# Substitutions in a minibinder against a Cyclobacterium sigma-24 subunit

The starting design was an 83-residue helical minibinder set against the sigma-24 subunit (ECF subfamily) of Cyclobacterium RNA polymerase, or possibly one domain of that subunit.

Target: MKTKEFKERVISMSDRLYPMVSRMLGNAANAEDAIQEIMIKLWERRRQIKNHPNLPAFIFLTARNYCLDVIKKKKPPEDQYDAKTQLLASEPEHDSYEWQELKRNIAEVLEGLPEQQKEVMIMRDLDGMEFIEIAELTKLRVDHIRVLLSRARQQVAKELQKTYSYGKGDI

Starting design: MLIKLAKKLLKQIKKLMKADPLSPEIFADMFSLVLGLARVVRSPSHSPETRKKVKKIKEDVAEIFAKAEKKKKKKKKKKKKKK

Computed backbone of the complex, before any changes:
């Protein structure tokens, strides 16, 4: 893969990677550095990945694995990071009370989902991955991913009704 | 681009809040839209003006949900007591 092709197919995905990398590392500055390192790793393998049948999925997988390695090396064993905090990480001092409460309510609903449903919904809705990319990362068929999302949406609707009232009447 | 997407998400949330009756699919759509907004907030922003506009949209969405939470609490209180 030549430099122009690499820029068009790989570097162009940097913006698509930011939501996932920022979420996993918890800091926008760390995300920018991590994406640069991820791009270096992909450049070193540019010949092997040129004909990959699902290049965007391979790029997401490479980025996720990089982030997991970073987390593993930095996270203290006794300090269990709160998944709610990681899912919706942002600058706390700039967040309004209403936004912080909304983030907490959303995180509680996500945390209550079965693991596969939570994983697929995070990949789709928080990280912005497409179904074929999710299928490659999870090794699930697209049909199964659609079922998991449908089930996740039903559970989300049930839990949100406990906290929020919309329109006329109950559901 | 980020502002445009964030404004579209806000518009869709407002539209869904006016639907009556609300189905499970509508609640799931609203949740997915809020997650989409959270994704937009975490995207890199190069302009102070862009960051300010996205922050305002974020606050507007949070206020919408805060009002919906208040309304839900009022309904529970009314249902629980008769007077």
């Amino acid at each position: 893969m030549k430099t122009k092709e690499f820029k068009e197919r790989v570097i162009s995905m940097s913006d698509r990677l930011y939501p996932m990398v920022s979420r996993m590392l918890g800091n926008a500055a760390n995300a920018e550095d991590a994406i640069q390192e991820i791009m270096i790793k992909l450049w070193e393998r540019r010949r092997q990945i040129k004909n990959h049948p699902n290049l965007p999925a391979f790029i997401f997988l490479t980025a996720r694995n990089y982030c997991l390695d970073v987390i593993k090396k930095k996270k203290p064993p006794e300090d269990q990071y709160d998944a709610k905090t990681q899912l919706l990480a942002s600058e706390p001092e700039h967040d309004s009370y209403e936004w912080q409460e909304l983030k907490r309510n959303i995180a509680e609903v996500l945390e209550g989902l079965p693991e596969q449903q939570k994983e697929v919904m995070i990949m789709r809705d928080l990280d912005g991955m497409e179904f074929i990319e999710i299928a490659e990362l999870t090794k699930l068929r697209v049909d199964h991913i659609r079922v998991l999302l449908s089930r996740a949406r039903q559970q989300v609707a049930k839990e949100l009704q406990k906290t929020y009232s919309y329109g006329k009447g109950d559901i | 681009m980020l502002i445009k997407l964030a404004k579209k998400l806000l518009k869709q949330i407002k539209k869904l809040m006016k639907a009556d009756p609300l189905s499970p699919e509508i609640f799931a759509d609203m949740f997915s839209l809020v997650l989409g907004l959270a994704r937009v907030v975490r995207s890199p922003s190069h302009s102070p003006e862009t960051r300010k506009k996205v922050k305002k949209i974020k606050e507007d969405v949070a206020e919408i949900f805060a009002k919906a939470e208040k309304k839900k609490k009022k309904k529970k209180k009314k249902k629980k007591k008769k007077k």

The binder's second helix laid Phe31, Val34 and Leu35 on a hydrophobic target surface that included Leu102, Ile106, Met121 and Leu160. Its third helix ran past the target's Trp99 and the loop around Tyr164. All structures and outcomes here were computed, and none was tested by experiment.

## Round 1: P44Y

The binder's Pro44 sat in a loop, resting on the target's Tyr18. The bottom line on P44Y was poorer predicted binding, and the starting design remained the running best. No reliable pose emerged, so contacts could not explain the result, although the loop may have lacked room for a large ring.

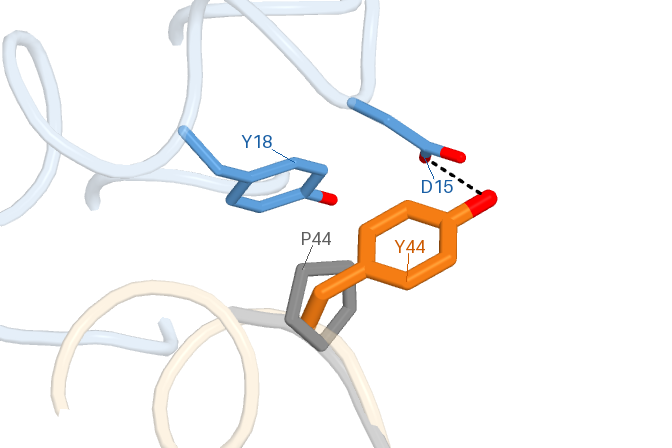
P44Y is shown near the target's Asp15 and Tyr18, with the old side chain gray, the new one orange and target residues blue. Throughout, dashed lines are the polar contacts of just the one model drawn; the text goes by what most predictions agree on, which may be fewer bonds.

## Round 2: E69R

Glu69, on the binder's third helix, touched the target's Thr163 and Tyr164 and lay near the like-charged Glu101. Taken alone, E69R gave a variant predicted to bind more tightly, and it became the running best. Arg69 kept those neighbors and formed a salt bridge with Glu101. Turning repulsion into attraction probably accounted for the gain, which came even though the binder's Phe31 lost some packing.

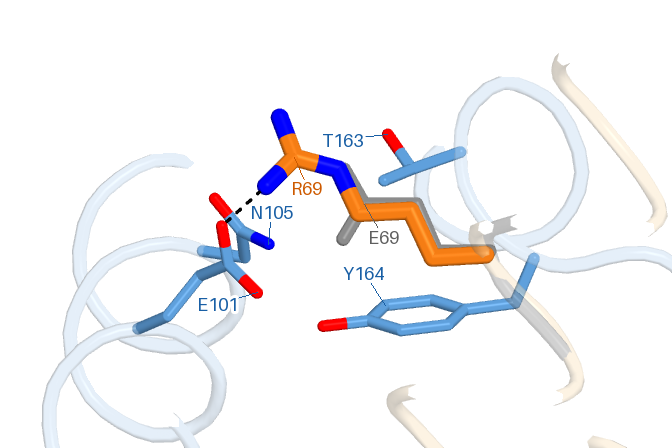
E69R is shown with the target's Glu101, Asn105, Thr163 and Tyr164.

## Round 3: L22M, K58M and K75E

The binder's loop residue Leu22 lay against the target's Tyr166 and Asp170. On the third helix, Lys58 paired with the target's Asp95 and touched Trp99, while Lys75 hydrogen-bonded to Ser165. In predicted binding, the advantage went to the running best.

Met22 only grazed the target, and Glu75 kept the hydrogen bond. Met58 still touched Trp99 but, being uncharged, gave up the salt bridge. That loss was a plausible cost, though it could not be separated from the other changes.

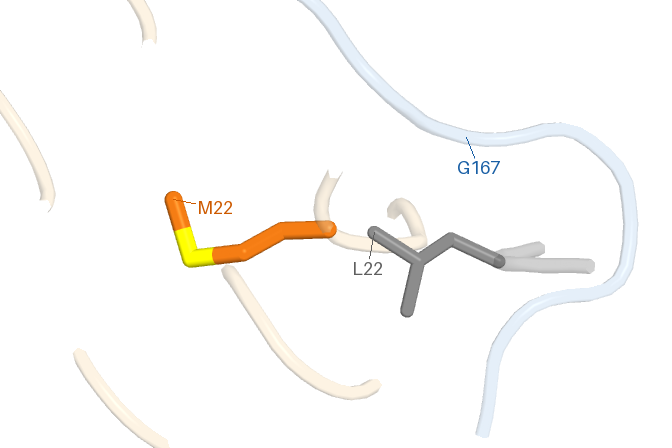
L22M is shown near the target's Gly167, with the old binder laid onto the new pose.

## Round 4: A38I

Ala38, on the binder's second helix, scarcely reached the target's Trp99 and Leu126. With A38I, the binder was predicted to grip better, and the substitution joined E69R in the running best. Ile38 packed against both residues and against the target's Lys103. The larger hydrophobic side chain apparently filled space that a methyl group had left empty.

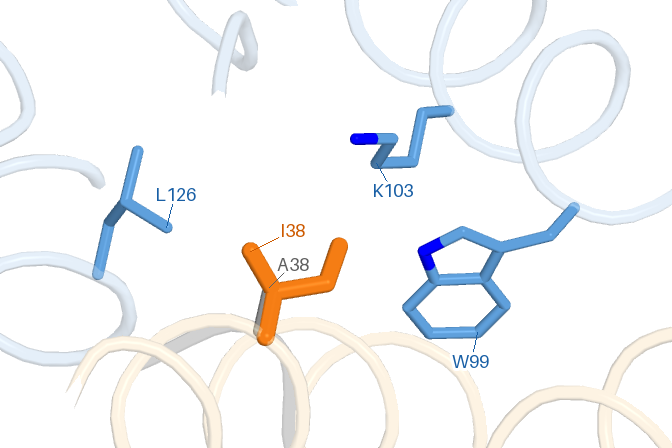
A38I is shown with the target's Trp99, Lys103 and Leu126.

## Round 5: K72L

Lys72, on the binder's third helix, hydrogen-bonded to the backbone of the target's Gln161 and lay along Lys162 through Ser165. K72L did essentially nothing to predicted binding and was not kept. The pose shifted, bringing Leu72 against the target's Leu160 and Gln161. The binder left Tyr166 while its Phe31 gained hydrophobic contacts, so gains and losses may have canceled.

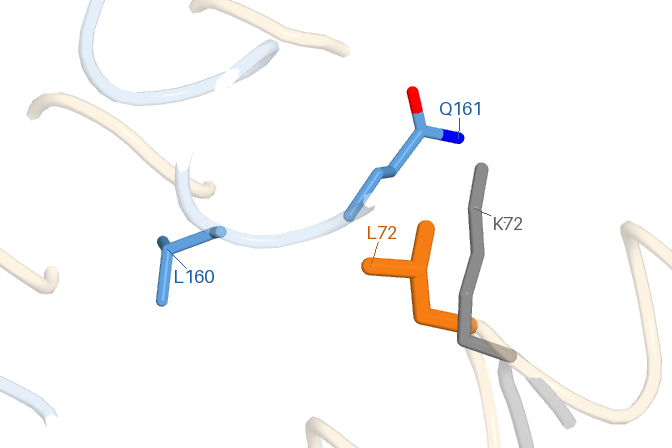
K72L is shown with the target's Leu160 and Gln161, the old binder laid onto the new pose.

## Round 6: A28Q

Ala28, on the binder's second helix, touched the target's Arg153. The upshot of A28Q was little change in predicted binding, and the running best stood. Gln28 reached Gln154 as well, while binder contacts with Tyr166 were lost. The position seemed to have room for a longer side chain without rewarding it.

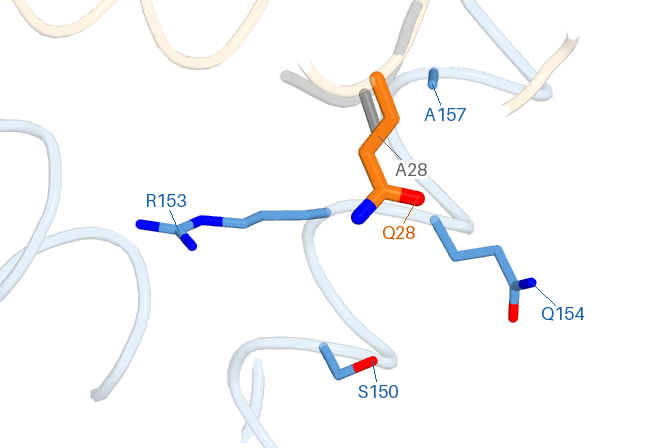
A28Q is shown with the target's Ser150, Arg153, Gln154 and Ala157.

## Round 7: I38W

The binder's Ile38 nestled among the target's Trp99, Lys103 and Leu126. On its own, I38W was predicted to make binding far weaker, and isoleucine stayed. Trp38 kept those neighbors and added Leu87 and Ile106. Touching more of the target evidently did not ensure a better fit, and the rigid indole may have been too bulky for the space.

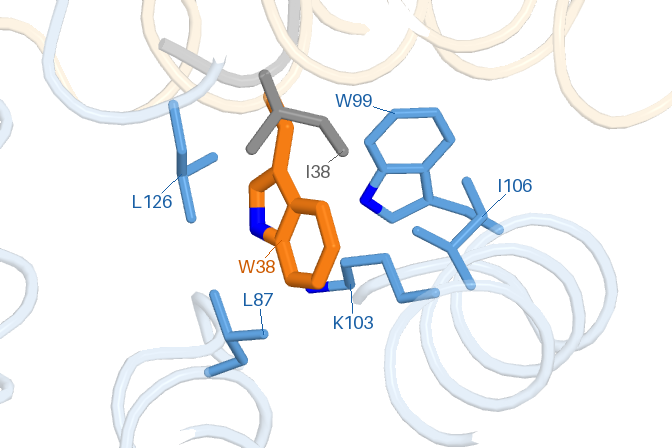
I38W is shown with the target's Leu87, Trp99, Lys103, Ile106 and Leu126.

## Round 8: A28H, M30I and R42N

In the binder, Ala28 touched the target's Arg153, Met30 rested on Tyr166, and Arg42 lay against the similarly charged Arg23. The predicted binding comparison favored the running best, which was retained.

In a shifted pose, His28 met the target's Arg153, Gln154 and Ala157, but neither Ile30 nor Asn42 held a steady contact. The binder's Ser32 also lost its hydrogen bond to Arg153. These losses may together have outweighed any relief of charge repulsion.

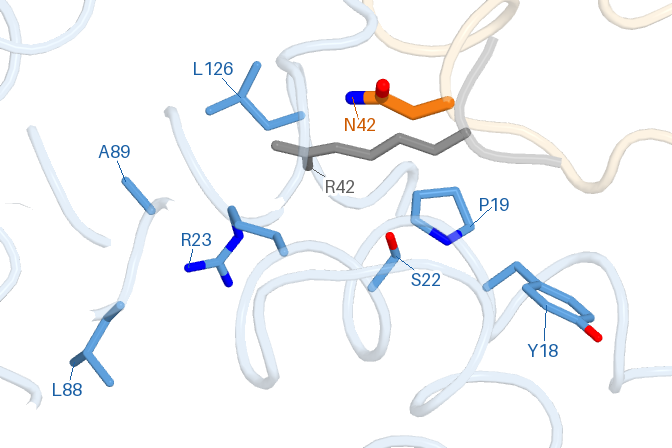
R42N is shown near the target's Pro19, Ser22, Arg23 and Leu126.

## Round 9: I38L

This substitution exchanged the binder's Ile38, packed on the target's Trp99, Lys103 and Leu126, for its isomer. With I38L, the modelled grip was worse, so it was set aside. Leu38 touched the same residues, leaving no explanation in the contacts. Considered alongside alanine and tryptophan, it suggested that the site was sensitive to both size and branching.

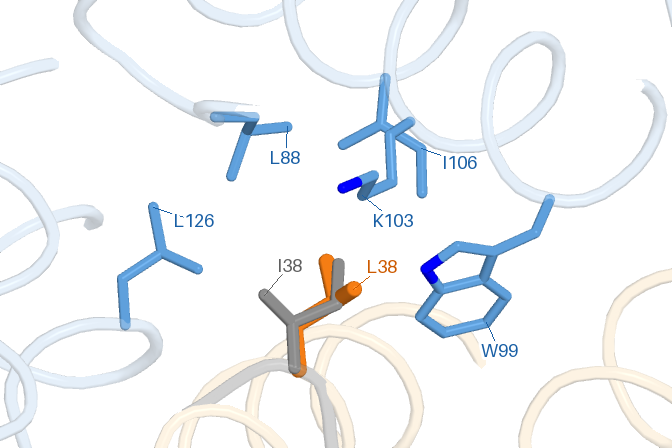
I38L is shown with the target's Leu88, Trp99, Lys103, Ile106 and Leu126.

## Round 10: L22F, S32L and R42F

The binder's Leu22 touched the target's Tyr166 and Ile171, Ser32 hydrogen-bonded to Asp125 and Arg153, and Arg42 lay against Arg23. Together, the substitutions reduced predicted binding and were dropped.

Phe22 moved to the target's Ser165, Leu32 touched Arg153 without hydrogen bonding, and Phe42 spread across Pro19, Ser22, Arg23 and Leu88. The added hydrophobic bulk did not pay off, but no single substitution could be blamed.

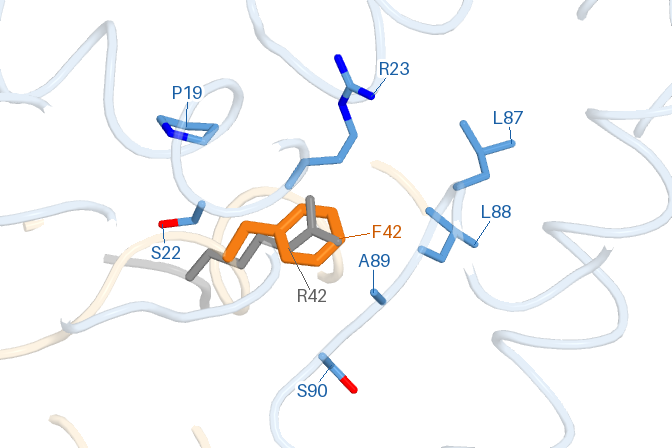
R42F is shown with target residues including Pro19, Ser22, Arg23 and Leu88.

## Round 11: F27Y, R39H and V61T

On the binder's second helix, Phe27 touched the target's Tyr166, and Arg39 stretched across Pro19, Leu126, Asp127 and Gly128. Val61, on the third, met Trp99. The bottom line was much poorer predicted binding, leaving the running best unchanged.

The pose shifted, and Tyr27 lay on the target's Ala157 and Gln161. His39 hydrogen-bonded to the Leu126 backbone but no longer reached Asp127 or Gly128, and the more polar Thr61 made no steady contact. Any of these changes might have contributed.

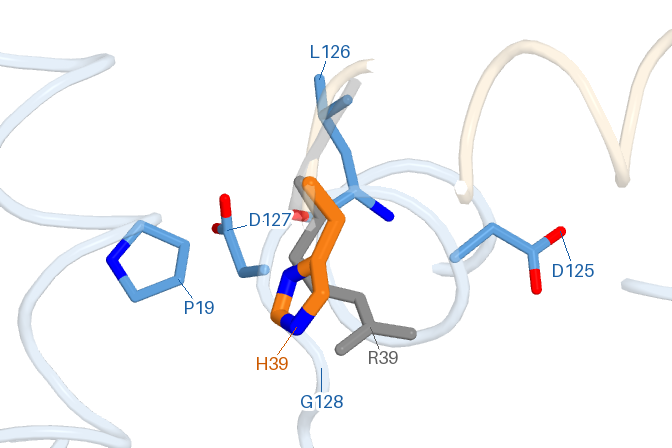
R39H is shown with the target's Pro19, Asp125, Leu126, Asp127 and Gly128.

## Round 12: R39H

Here only the binder's Arg39, which spanned the target's Pro19 and Leu126 through Gly128, was replaced. Taken alone, R39H was predicted to bind far less tightly than the running best, and it was discarded. No dependable pose was found. Histidine is shorter and usually neutral, so arginine's reach or its charge near Asp127 probably mattered. This substitution could have been enough to explain the previous round.

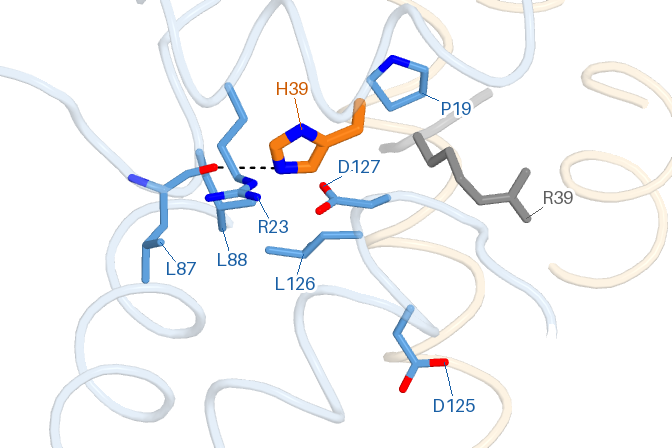
R39H is shown near target residues including Pro19, Asp125, Leu126 and Asp127.

## Round 13: K72R

The binder's Lys72 still followed the target's Lys162 through Ser165 and bonded to the Gln161 backbone. K72R against the running best was a tie in predicted binding, and lysine stayed. Arg72 hydrogen-bonded to the backbones of Lys162 and Ser165 instead, and contacts with Tyr166 again disappeared. Since leucine had also tied, neither the charge nor any particular hydrogen bond appeared essential here.

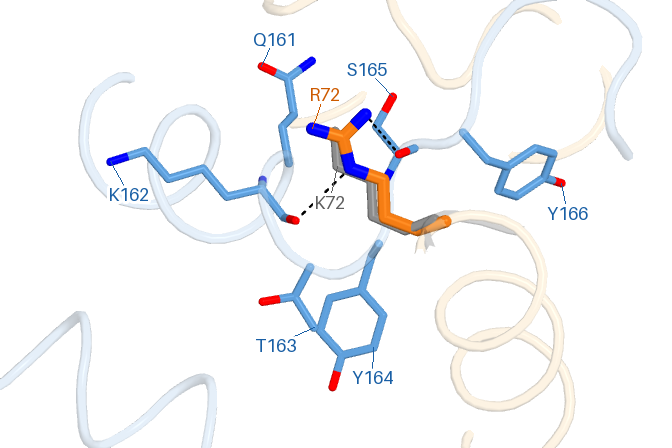
K72R is shown with the target's Gln161 through Tyr166.

## Round 14: F31S

Phe31, on the binder's second helix, pressed against the target's Ile106 and Leu160. With F31S, the binder was expected to grip less well, so phenylalanine was retained. Ser31 merely brushed Val156, Ala157 and Leu160. A small polar side chain probably left this hydrophobic patch poorly covered.

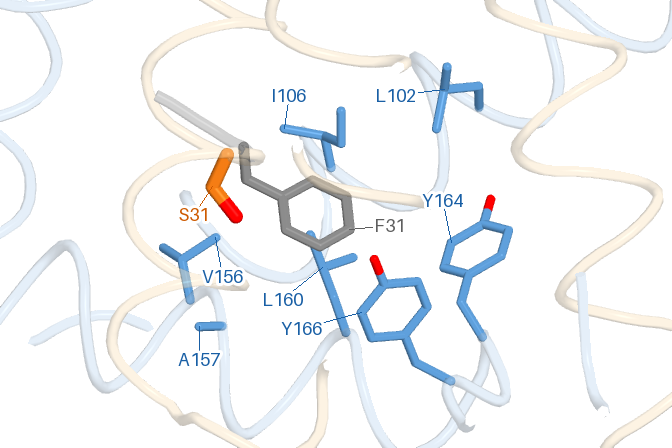
F31S is shown with target residues including Ile106, Val156, Ala157 and Leu160.

## Round 15: F27L, S32L and P44G

The binder's Phe27 rested on the target's Tyr166, Ser32 hydrogen-bonded to Asp125 and Arg153, and Pro44 touched Tyr18. The combined effect was to improve predicted binding, and the variant became the running best.

Leu27 packed against the target's Leu160, Gln161 and Tyr164, while Leu32 and Gly44 made only slight contact. Nearby, the binder's Pro24, Glu25 and Ala28 gained contacts with Gln161, Arg153 and Ala157, respectively. The start of the second helix may have seated better, but no substitution could be credited separately.

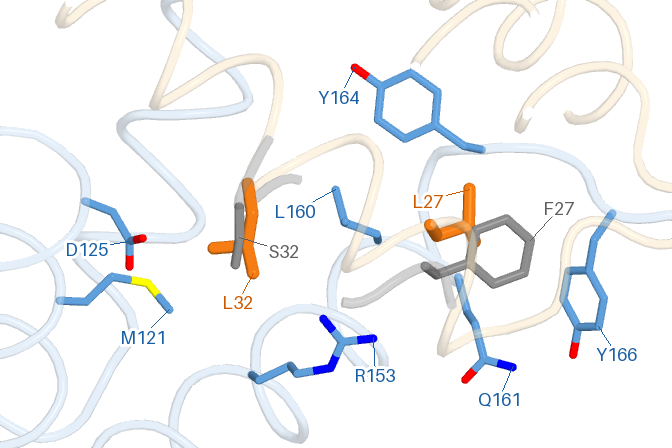
F27L and S32L are shown with the target's Met121, Asp125, Arg153, Leu160, Gln161, Tyr164 and Tyr166.

## The final design

The best design overall carried F27L, S32L, A38I, P44G and E69R. Its interface was modelled with confidence, and its predicted binding was far better than that of the starting design.

Final design: MLIKLAKKLLKQIKKLMKADPLSPEILADMFLLVLGLIRVVRSGSHSPETRKKVKKIKEDVAEIFAKARKKKKKKKKKKKKKK

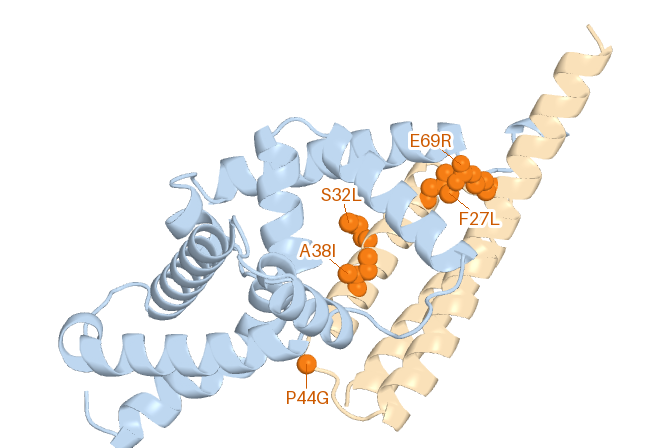
The final complex is shown with the target pale blue, the binder pale orange and the side chains that differ from the start as orange spheres.

## What the target wants from a binder

The predictions favored a hydrophobic second helix flanked by well-placed positive charges. Single substitutions supported a large nonpolar side chain, phenylalanine, at binder position 31 against the target's Ile106 and Leu160, and isoleucine at 38 against Trp99 and Leu126. They also supported arginine at 39, beside the target's Pro19 and Leu126, and at 69, opposite Glu101.

Support for leucine at binder positions 27 and 32, glycine at 44 and the Lys58 salt bridge to the target's Asp95 came only from combined changes. Positions 28 and 72 appeared tolerant, and contact with the target's Tyr166 seemed dispensable.

The predictions argued against serine at binder position 31, histidine at 39, tyrosine at 44 and glutamate at 69. At 38, alanine, leucine and especially tryptophan all fell short of isoleucine, suggesting that fit counted for more than hydrophobic bulk.